User: The target is a DNA-binding transcriptional regulator of the GntR family from Acetobacteraceae, and the binder is a 75-residue minibinder.

Target sequence: MQAAAPARTRDLVRLLETDIHLGRLGAGSWLRQIDLEAAYNATRLDIRQALDRLVEKRLVRHIARRGYQVEDFDPARVAQVMETRAVLEVAAAALVIDRLDDAALATMQLHAEAFARALEAGTVEDQEAANIAFHTTMLAPCPNREMVDLLFDLRARVPAAVIRRRNTMDLLRRGADHHFAIIRLVRARDLPALQQVMREHNLSPGAP

Starting binder: SSMRKAIIELIKIYNSSNSSDRELEGLGQGLVALASGNEKYKKEIIEAIKEVLKSDNISPRIRKQLEEALKELEE

A model of the two together, with the target as the first chain:
Amino acid sequence: MQAAAPARTRDLVRLLETDIHLGRLGAGSWLRQIDLEAAYNATRLDIRQALDRLVEKRLVRHIARRGYQVEDFDPARVAQVMETRAVLEVAAAALVIDRLDDAALATMQLHAEAFARALEAGTVEDQEAANIAFHTTMLAPCPNREMVDLLFDLRARVPAAVIRRRNTMDLLRRGADHHFAIIRLVRARDLPALQQVMREHNLSPGAP
Amino acid sequence: SSMRKAIIELIKIYNSSNSSDRELEGLGQGLVALASGNEKYKKEIIEAIKEVLKSDNISPRIRKQLEEALKELEE
């Protein structure tokens, strides 16, 4: 197996991915290498390597003879991602419901509260961090790590800034409400109800 | 469809791992939940289950759960 990417390249991929997710690099915008070299204090080779990794992550596309462009995240493709997420998260509910203890539920509660606060009075960055922390805590005891990896890959394909920009506040609040419902239903160990909320959480407009 | 492809991939993941009886029941129950209130998804889910059931490669425990889910979806 080849060694992991150099630390510099991994840092750059992470920074660019974060800026796409937070909307600092907007959907559909062109990514000019000279601008990125300056903005990220990186060499041309480092930037190209990072952009190729982001193409693999489906956040950037390479257009022959034109360069690199942030994905446009068209609604039909986003819907397909959400359908795939729903299938996997509904199944994942059965794998975690009996494995989430009181400490994990308390941690999820803190993250659900942070998410709700960020939605009302925080930044997209605060919102995204809280959402990632909520789902990371929920999926931590899942014994099928391939499923977990796939779920986070799918979540990474749709930037939080795109979801926030395209949806009313009422729709986004429903996502926050689902986080609290999930906690209550795990505490109750009610798998059928949990699977219904997971379905709605992933298939509703504004799904975080 | 993306729903159908996702279900087929999910079942491959379950077939390649050791799952408890409760986890396998959750697979079947989850497929029924996904269909809830959506006739297009219901049709896609039924088609995905039937496609998988034609294969000799699934474990008897998974087959049982898929057959039970199919019965519920088609009633």
């Amino acid at each position: 197996m080849q060694a992991a990417a150099p630390a510099r390249t991994r840092d750059l991929v992470r920074l660019l991915e974060t800026d796409i997710h937070l909307g600092r690099l907007g959907a559909g915008s062109w990514l000019r290498q000279i601008d990125l070299e300056a903005a990220y204090n990186a060499t041309r080779l480092d930037i190209r390597q990072a952009l190729d990794r982001l193409v693999e992550k489906r956040l950037v596309r390479h257009i022959a003879r034109r360069g690199y462009q942030v994905e446009d995240f068209d609604p039909a493709r986003v819907a397909q991602v959400m359908e795939t997420r729903a299938v996997l998260e509904v199944a994942a509910a059965a794998l975690v419901i009996d494995r989430l203890d009181d400490a994990a539920l308390a941690t999820m509660q803190l993250h659900a509260e942070a998410f709700a606060r960020a939605l009302e009075a925080g930044t997209v960055e605060d919102q995204e961090a809280a959402n990632i922390a909520f789902h990371t805590t929920m999926l931590a005891p899942c014994p099928n790590r391939e499923m977990v990896d796939l779920l986070f890959d799918l979540r990474a394909r749709v930037p939080a800034a795109v979801i926030r920009r395209r949806n009313t506040m009422d729709l986004l609040r429903r996502g926050a409400d689902h986080h609290f419902a999930i906690i209550r239903l795990v505490r109750a160990r009610d798998l059928p109800a949990l699977q219904q909320v997971m379905r709605e959480h992933n298939l509703s407009p504004g799904a975080p | 469809s993306s729903m159908r492809k996702a279900i087929i991939e999910l079942i491959k993941i379950y077939n390649s791992s050791n799952s408890s009886d409760r986890e396998l029941e959750g697979l079947g129950q989850g497929l029924v939940a996904l269909a809830s209130g959506n006739e297009k998804y219901k049709k896609e889910i039924i088609e995905a289950i039937k496609e998988v059931l034609k294969s000799d490669n699934i474990s008897p425990r998974i087959r049982k759960q898929l057959e039970e889910a199919l019965k519920e979806l088609e009633e």

What is the site like?

Expert: It is mostly helical. The target offers a hydrophobic patch around V87, L88, V90, A91 and L95, along with polar and charged residues such as E83, D98, R99, Q195 and R199. The binder meets it with its first two helices and a loop. Any residue numbered above 75 is the target's, and those named with lower numbers are the binder's. Every structure and outcome here is a prediction, and none rests on a binding measurement.

User: With the starting binder as the template, what does M3N+L10I do?

Expert: The modelled interface deteriorates sharply. In the template's first helix, M3 lies against the target's E83 and V87, and L10 against V87, L88 and A91. The mutant cannot be placed reliably on the target, and this pair alone does not tell us which change is responsible.

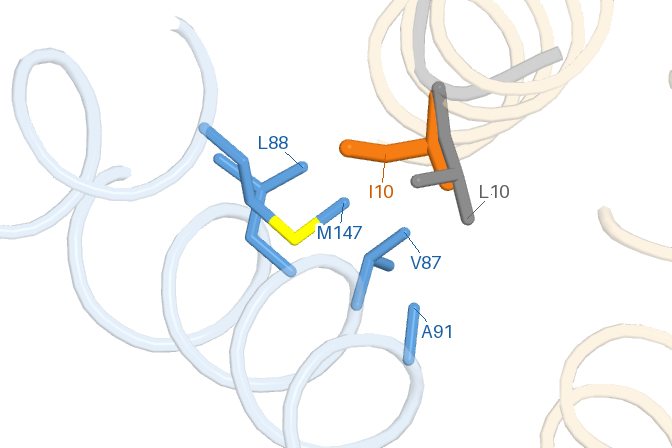
L10I laid onto the template's pose near target V87, L88, A91 and M147, with the old side chain gray, the new one orange and target residues blue. Here and below, any dashes link polar atoms that lie close in one sampled model; only those that persist from model to model count as bonds in the text.

User: What about L34A?

Expert: It is expected to hurt badly. From the second helix, L34 reaches the target's A86, V87 and V90, while its backbone hydrogen-bonds to R199. With alanine, no dependable pose emerges, probably because a methyl group covers too little of that hydrophobic surface.

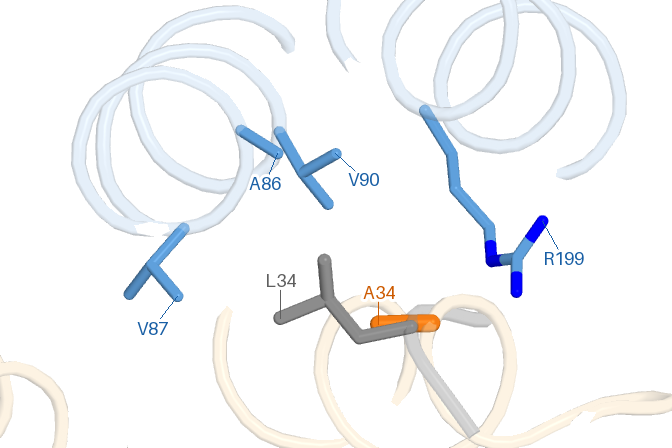
L34A laid onto the template's pose beside target A86, V87, V90 and R199.

User: And E23A?

Expert: The modelled interface deteriorates, though less drastically. E23, in the second helix, rests against the target's L95 and forms a salt bridge with R99. Alanine loses the bridge and only grazes L95, so both the charge and the reach may matter.

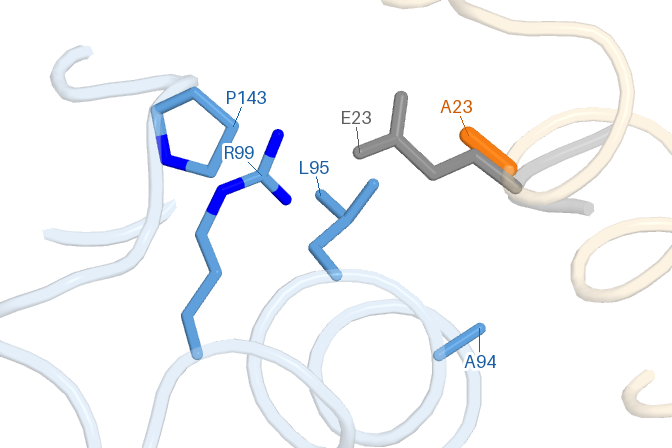
E23A with target A94, L95, R99 and P143.

User: How does A33E fare?

Expert: This change is expected to hurt a great deal. A33, in the second helix, contributes a backbone hydrogen bond to the target's R199. Glutamate keeps it and adds contact with Q195, Q196 and R199, so the contacts do not explain the loss. One possibility is that confining a carboxylate here costs more than the nearby arginine repays.

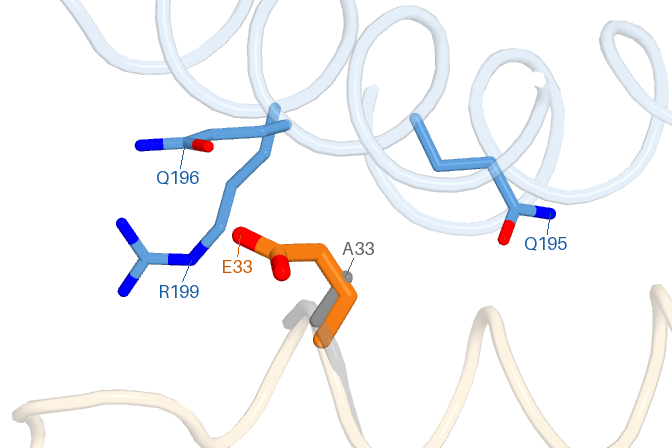
A33E with target Q195, Q196 and R199.

User: What happens with M3N alone?

Expert: The modelled interface again deteriorates sharply, with no reliable pose, so M3N is enough to account for the earlier double mutant. A short polar amide is presumably a poor substitute for methionine against the target's V87.

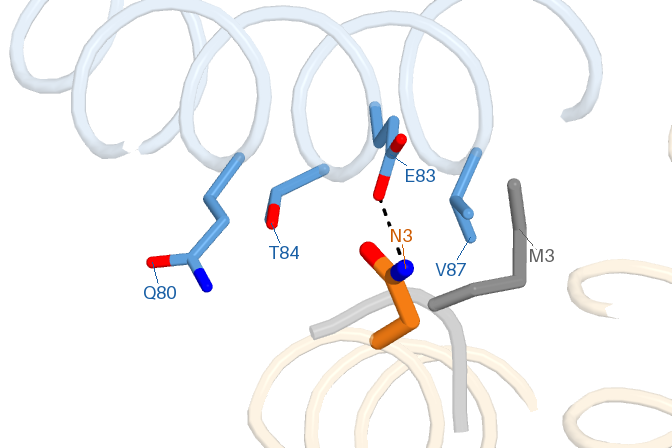
M3N with target Q80, E83, T84 and V87.

User: What does Y41A do?

Expert: It is expected to hurt severely. Y41, in the binder's loop, hydrogen-bonds to the target's E83 and leans against E83 and L203. Alanine makes no lasting contact. Ring and hydroxyl disappear together, so their contributions cannot be separated.

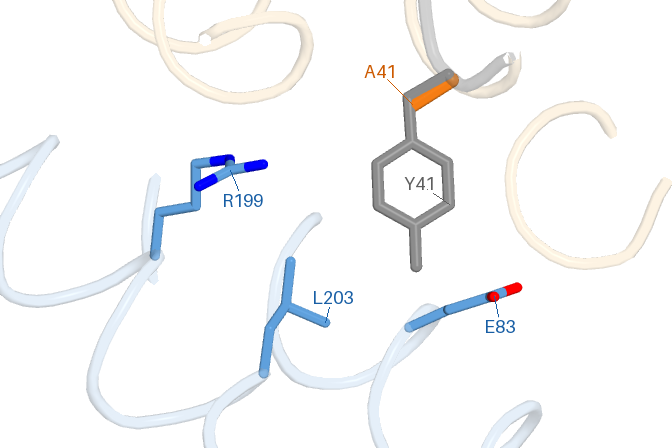
Y41A with target E83, R199 and L203.

User: And S36A?

Expert: The modelled interface is essentially unchanged. S36, in the second helix, hydrogen-bonds to the target's R199 through its backbone, and alanine does the same. The hydroxyl seems dispensable, and the template keeps serine.

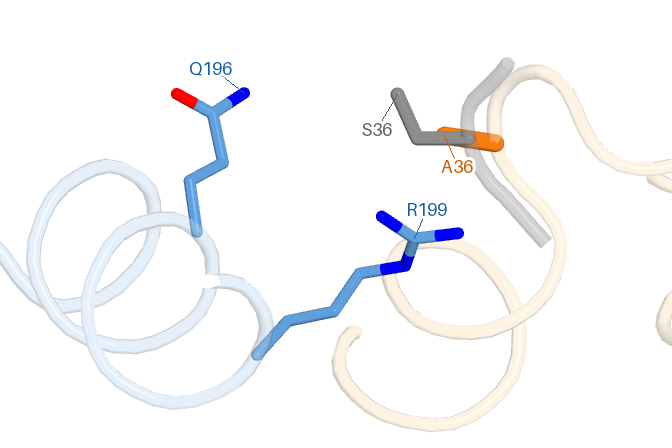
S36A with target Q196 and R199.

User: How about M3S+A6P?

Expert: The pair is expected to hurt greatly. M3 normally meets the target's E83 and V87, and A6 sits against T84 and V87, but the mutant has no trustworthy pose. Serine removes hydrophobic bulk and proline can disrupt a helix, so either could be responsible.

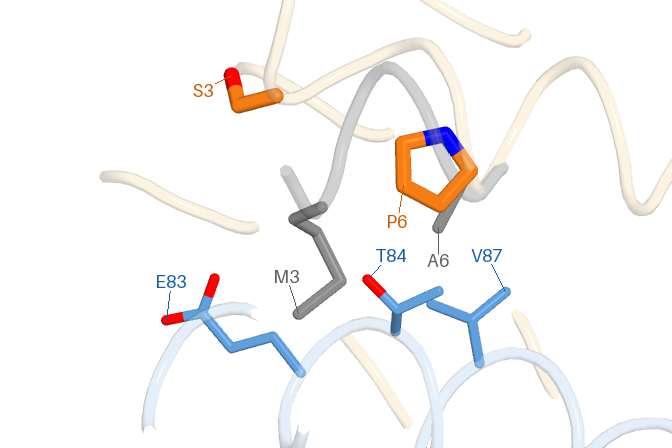
A6P and M3S with target E83, T84 and V87.

User: What comes of A6W+E23L?

Expert: The modelled interface deteriorates heavily, again without a reliable pose. Tryptophan may be too large for the space A6 occupies beside the target's T84 and V87, while leucine cannot reproduce the salt bridge from E23 to R99. The blame cannot be divided.

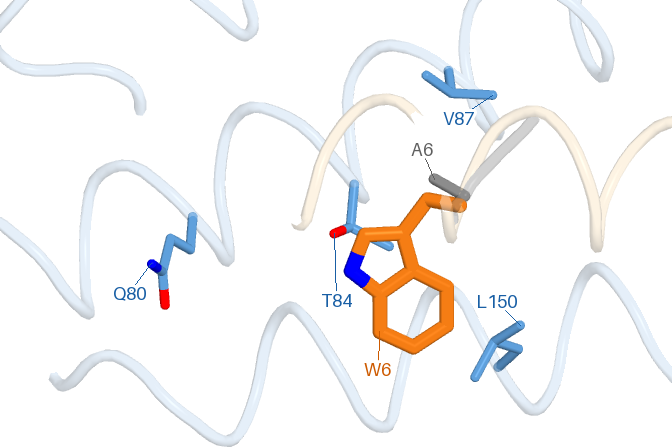
A6W laid onto the template's pose near target Q80, T84, V87 and L150.

User: What does E9I do?

Expert: It is expected to help. E9, in the first helix, has no steady contact with the target, whereas isoleucine just brushes L150. That contact is light, so part of the gain may come from removing a charge beside a hydrophobic surface. The E9I mutant becomes the template.

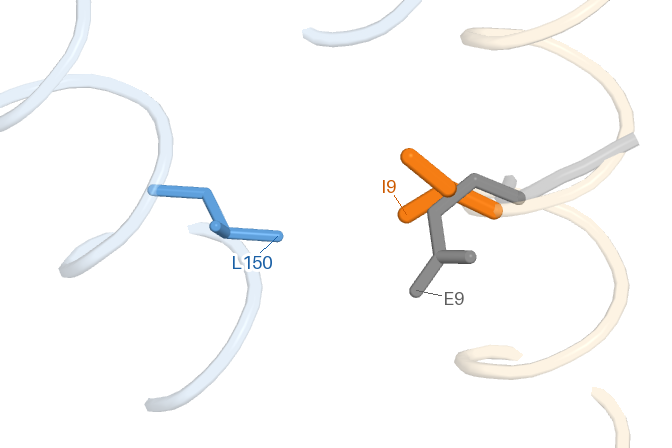
E9I with target L150.

User: And L10I+E23D on that template?

Expert: The modelled interface stays about level. I10 meets the target's V87, L88 and A91 as leucine does, and D23 retains both the L95 contact and the salt bridge with R99, although the binder's M3 loses touch with E83. Keeping the chemistry at these positions appears sufficient. Neither change is carried forward.

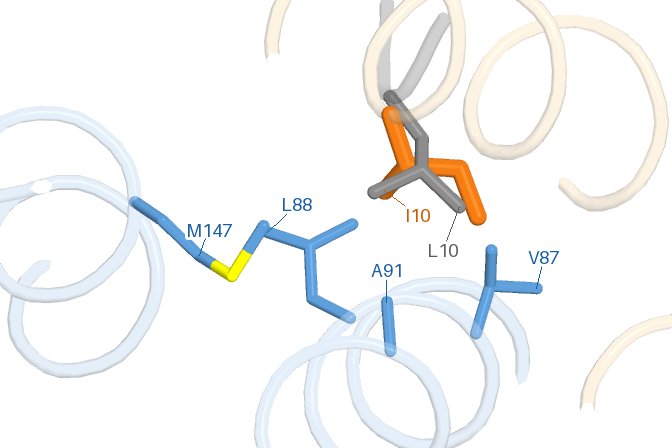
L10I with target V87, L88, A91 and M147.

User: What about M3Q+R22M?

Expert: A large deterioration of the modelled interface follows, and the binder cannot be placed with confidence. Glutamine puts a polar group where M3 meets the target's V87, and methionine removes the charge that R22, in the second helix, pairs with D98. The result echoes M3N, but does not isolate either change.

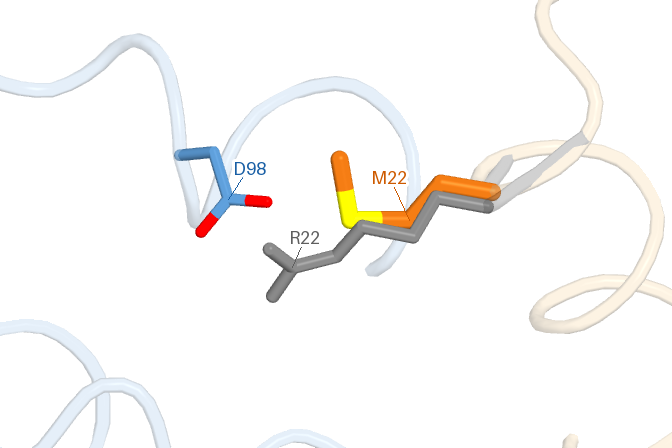
R22M laid onto the template's pose beside target D98.

User: How does I8A+A33L fare?

Expert: The modelled interface improves. Position 8, in the first helix, has no steady target contact before or after. L33 lies against the target's Q195 and Q196, in place of alanine's backbone bond to R199. The pose also shifts: the binder's S2 leaves Q80 and E83 for T84 and a hydrogen bond to R157, while M3 gains contact with T84 and A6 loses it. Neither change can be credited alone, and both enter the template.

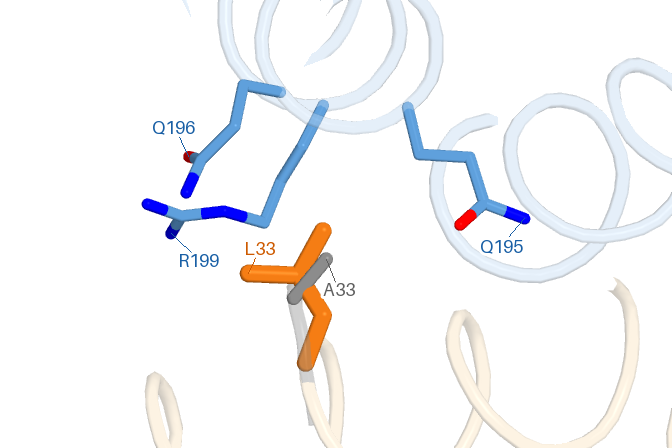
A33L with target Q195, Q196 and R199.

User: What happens with I9H+L33F?

Expert: Together they are expected to hurt badly. In the current template, I9 nestles against the target's E146, M147 and L150, and L33 against Q195 and Q196. The mutant has no dependable pose. Histidine may be too polar for its patch, or phenylalanine too bulky and rigid for its own.

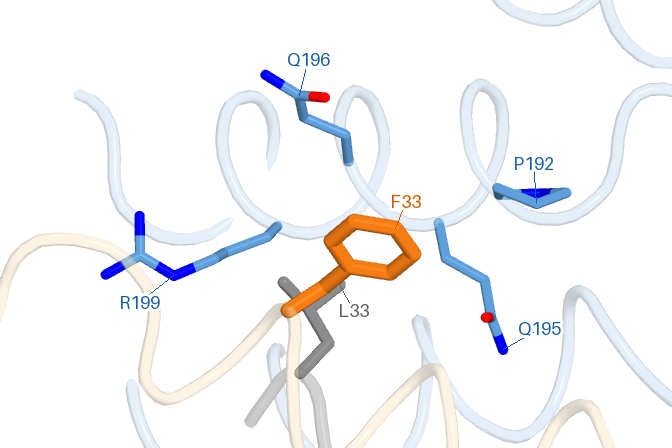
L33F with target P192, Q195, Q196 and R199.

User: And S2A+L34V?

Expert: The pair is expected neither to help nor to hurt appreciably. A2 gives up serine's hydrogen bond to the target's R157 and only skims T84, L150, L154 and R157. V34 loses contact with R199 but keeps V87 and V90, and the binder's Y41 trades its V87 contact for a hydrogen bond to E83. Valine apparently preserves enough hydrophobic cover at position 34. The template stays as it is.

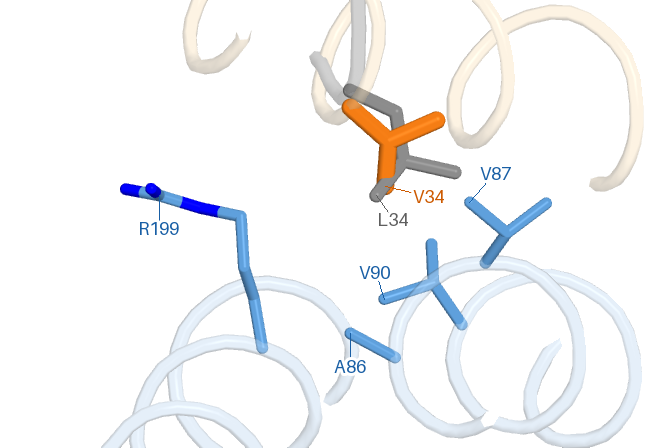
L34V with target A86, V87, V90 and R199.

User: What does L33N+K40Y do?

Expert: The modelled interface holds roughly steady. N33 loses leucine's contacts with the target's Q195 and Q196. In the binder's loop, Y40 still lies against E83 but lacks lysine's salt bridge to it. Those lost interactions appear nonessential, unless the changes offset each other. Neither is kept.

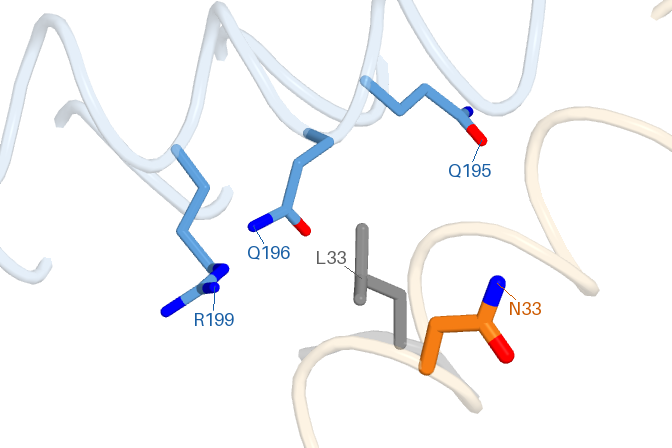
L33N with target Q195, Q196 and R199.

User: How about L27Y+K40Q?

Expert: Here the modelled interface deteriorates sharply. Y27, in the second helix, still contacts the target's A91 as leucine does. Q40 loses the salt bridge and scarcely reaches E83, and the binder's S2 loses T84. Since the K40Y mutant also lacks that bridge, crowding by Y27 is a plausible cause, though weaker packing at position 40 may contribute.

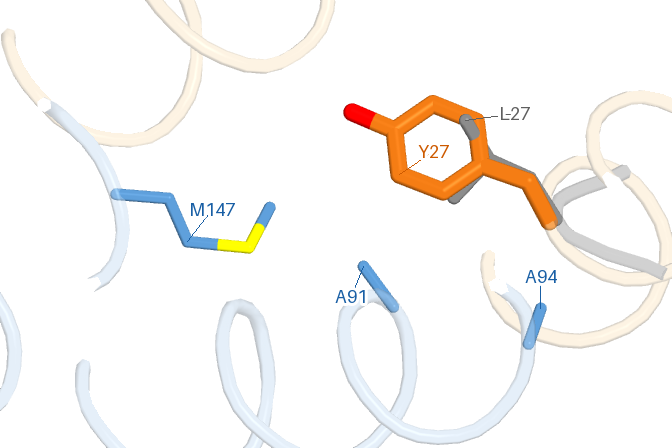
L27Y with target A91, A94 and M147.

User: And L33M?

Expert: It leaves the modelled interface much the same. Methionine keeps leucine's contacts with the target's Q195 and Q196 and also reaches V90 and R199, with no evident benefit. The template retains leucine.

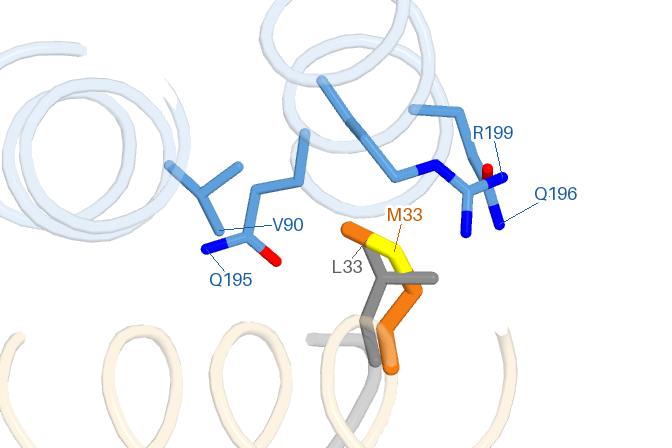
L33M with target V90, Q195, Q196 and R199.

User: Which design is best overall?

Expert: It is the starting binder with I8A+E9I+A33L. Its modelled interface improves greatly over the start and is predicted with confidence.

Final sequence: SSMRKAIAILIKIYNSSNSSDRELEGLGQGLVLLASGNEKYKKEIIEAIKEVLKSDNISPRIRKQLEEALKELEE

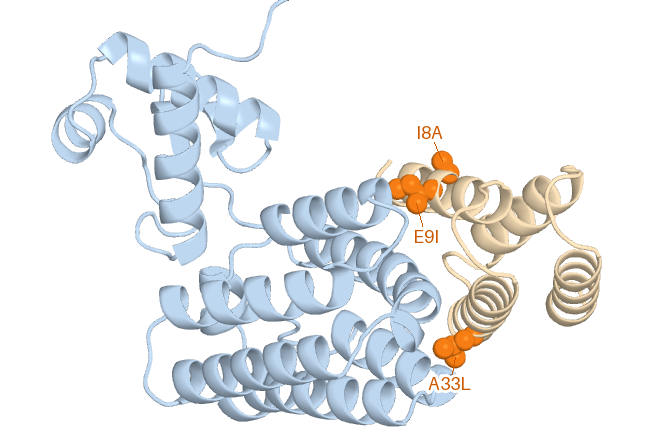
The whole final complex, with the target pale blue, the binder pale orange and side chains that differ from the start shown as orange spheres.

User: What does this target want from a binder?

Expert: The predictions favor hydrophobic cover over the target's central patch: methionine at binder position 3 against V87, leucine or isoleucine at 10, and leucine or valine at 34 against V87 and V90. Isoleucine at 9 extends that cover toward M147 and L150, and tyrosine at 41 holds the edge by E83.

They also favor an acidic residue at 23 facing the target's R99. The binder's R22 pairs with D98, though its contribution is never isolated. Position 33 accommodates several uncharged side chains, with leucine in the best design, and the hydroxyls at 2 and 36 look optional.

The changes to avoid are asparagine at 3, glutamate at 33, and alanine at 23, 34 or 41. Proline or tryptophan at 6, histidine at 9, tyrosine at 27 and phenylalanine at 33 also warrant caution, although each appears only alongside another change.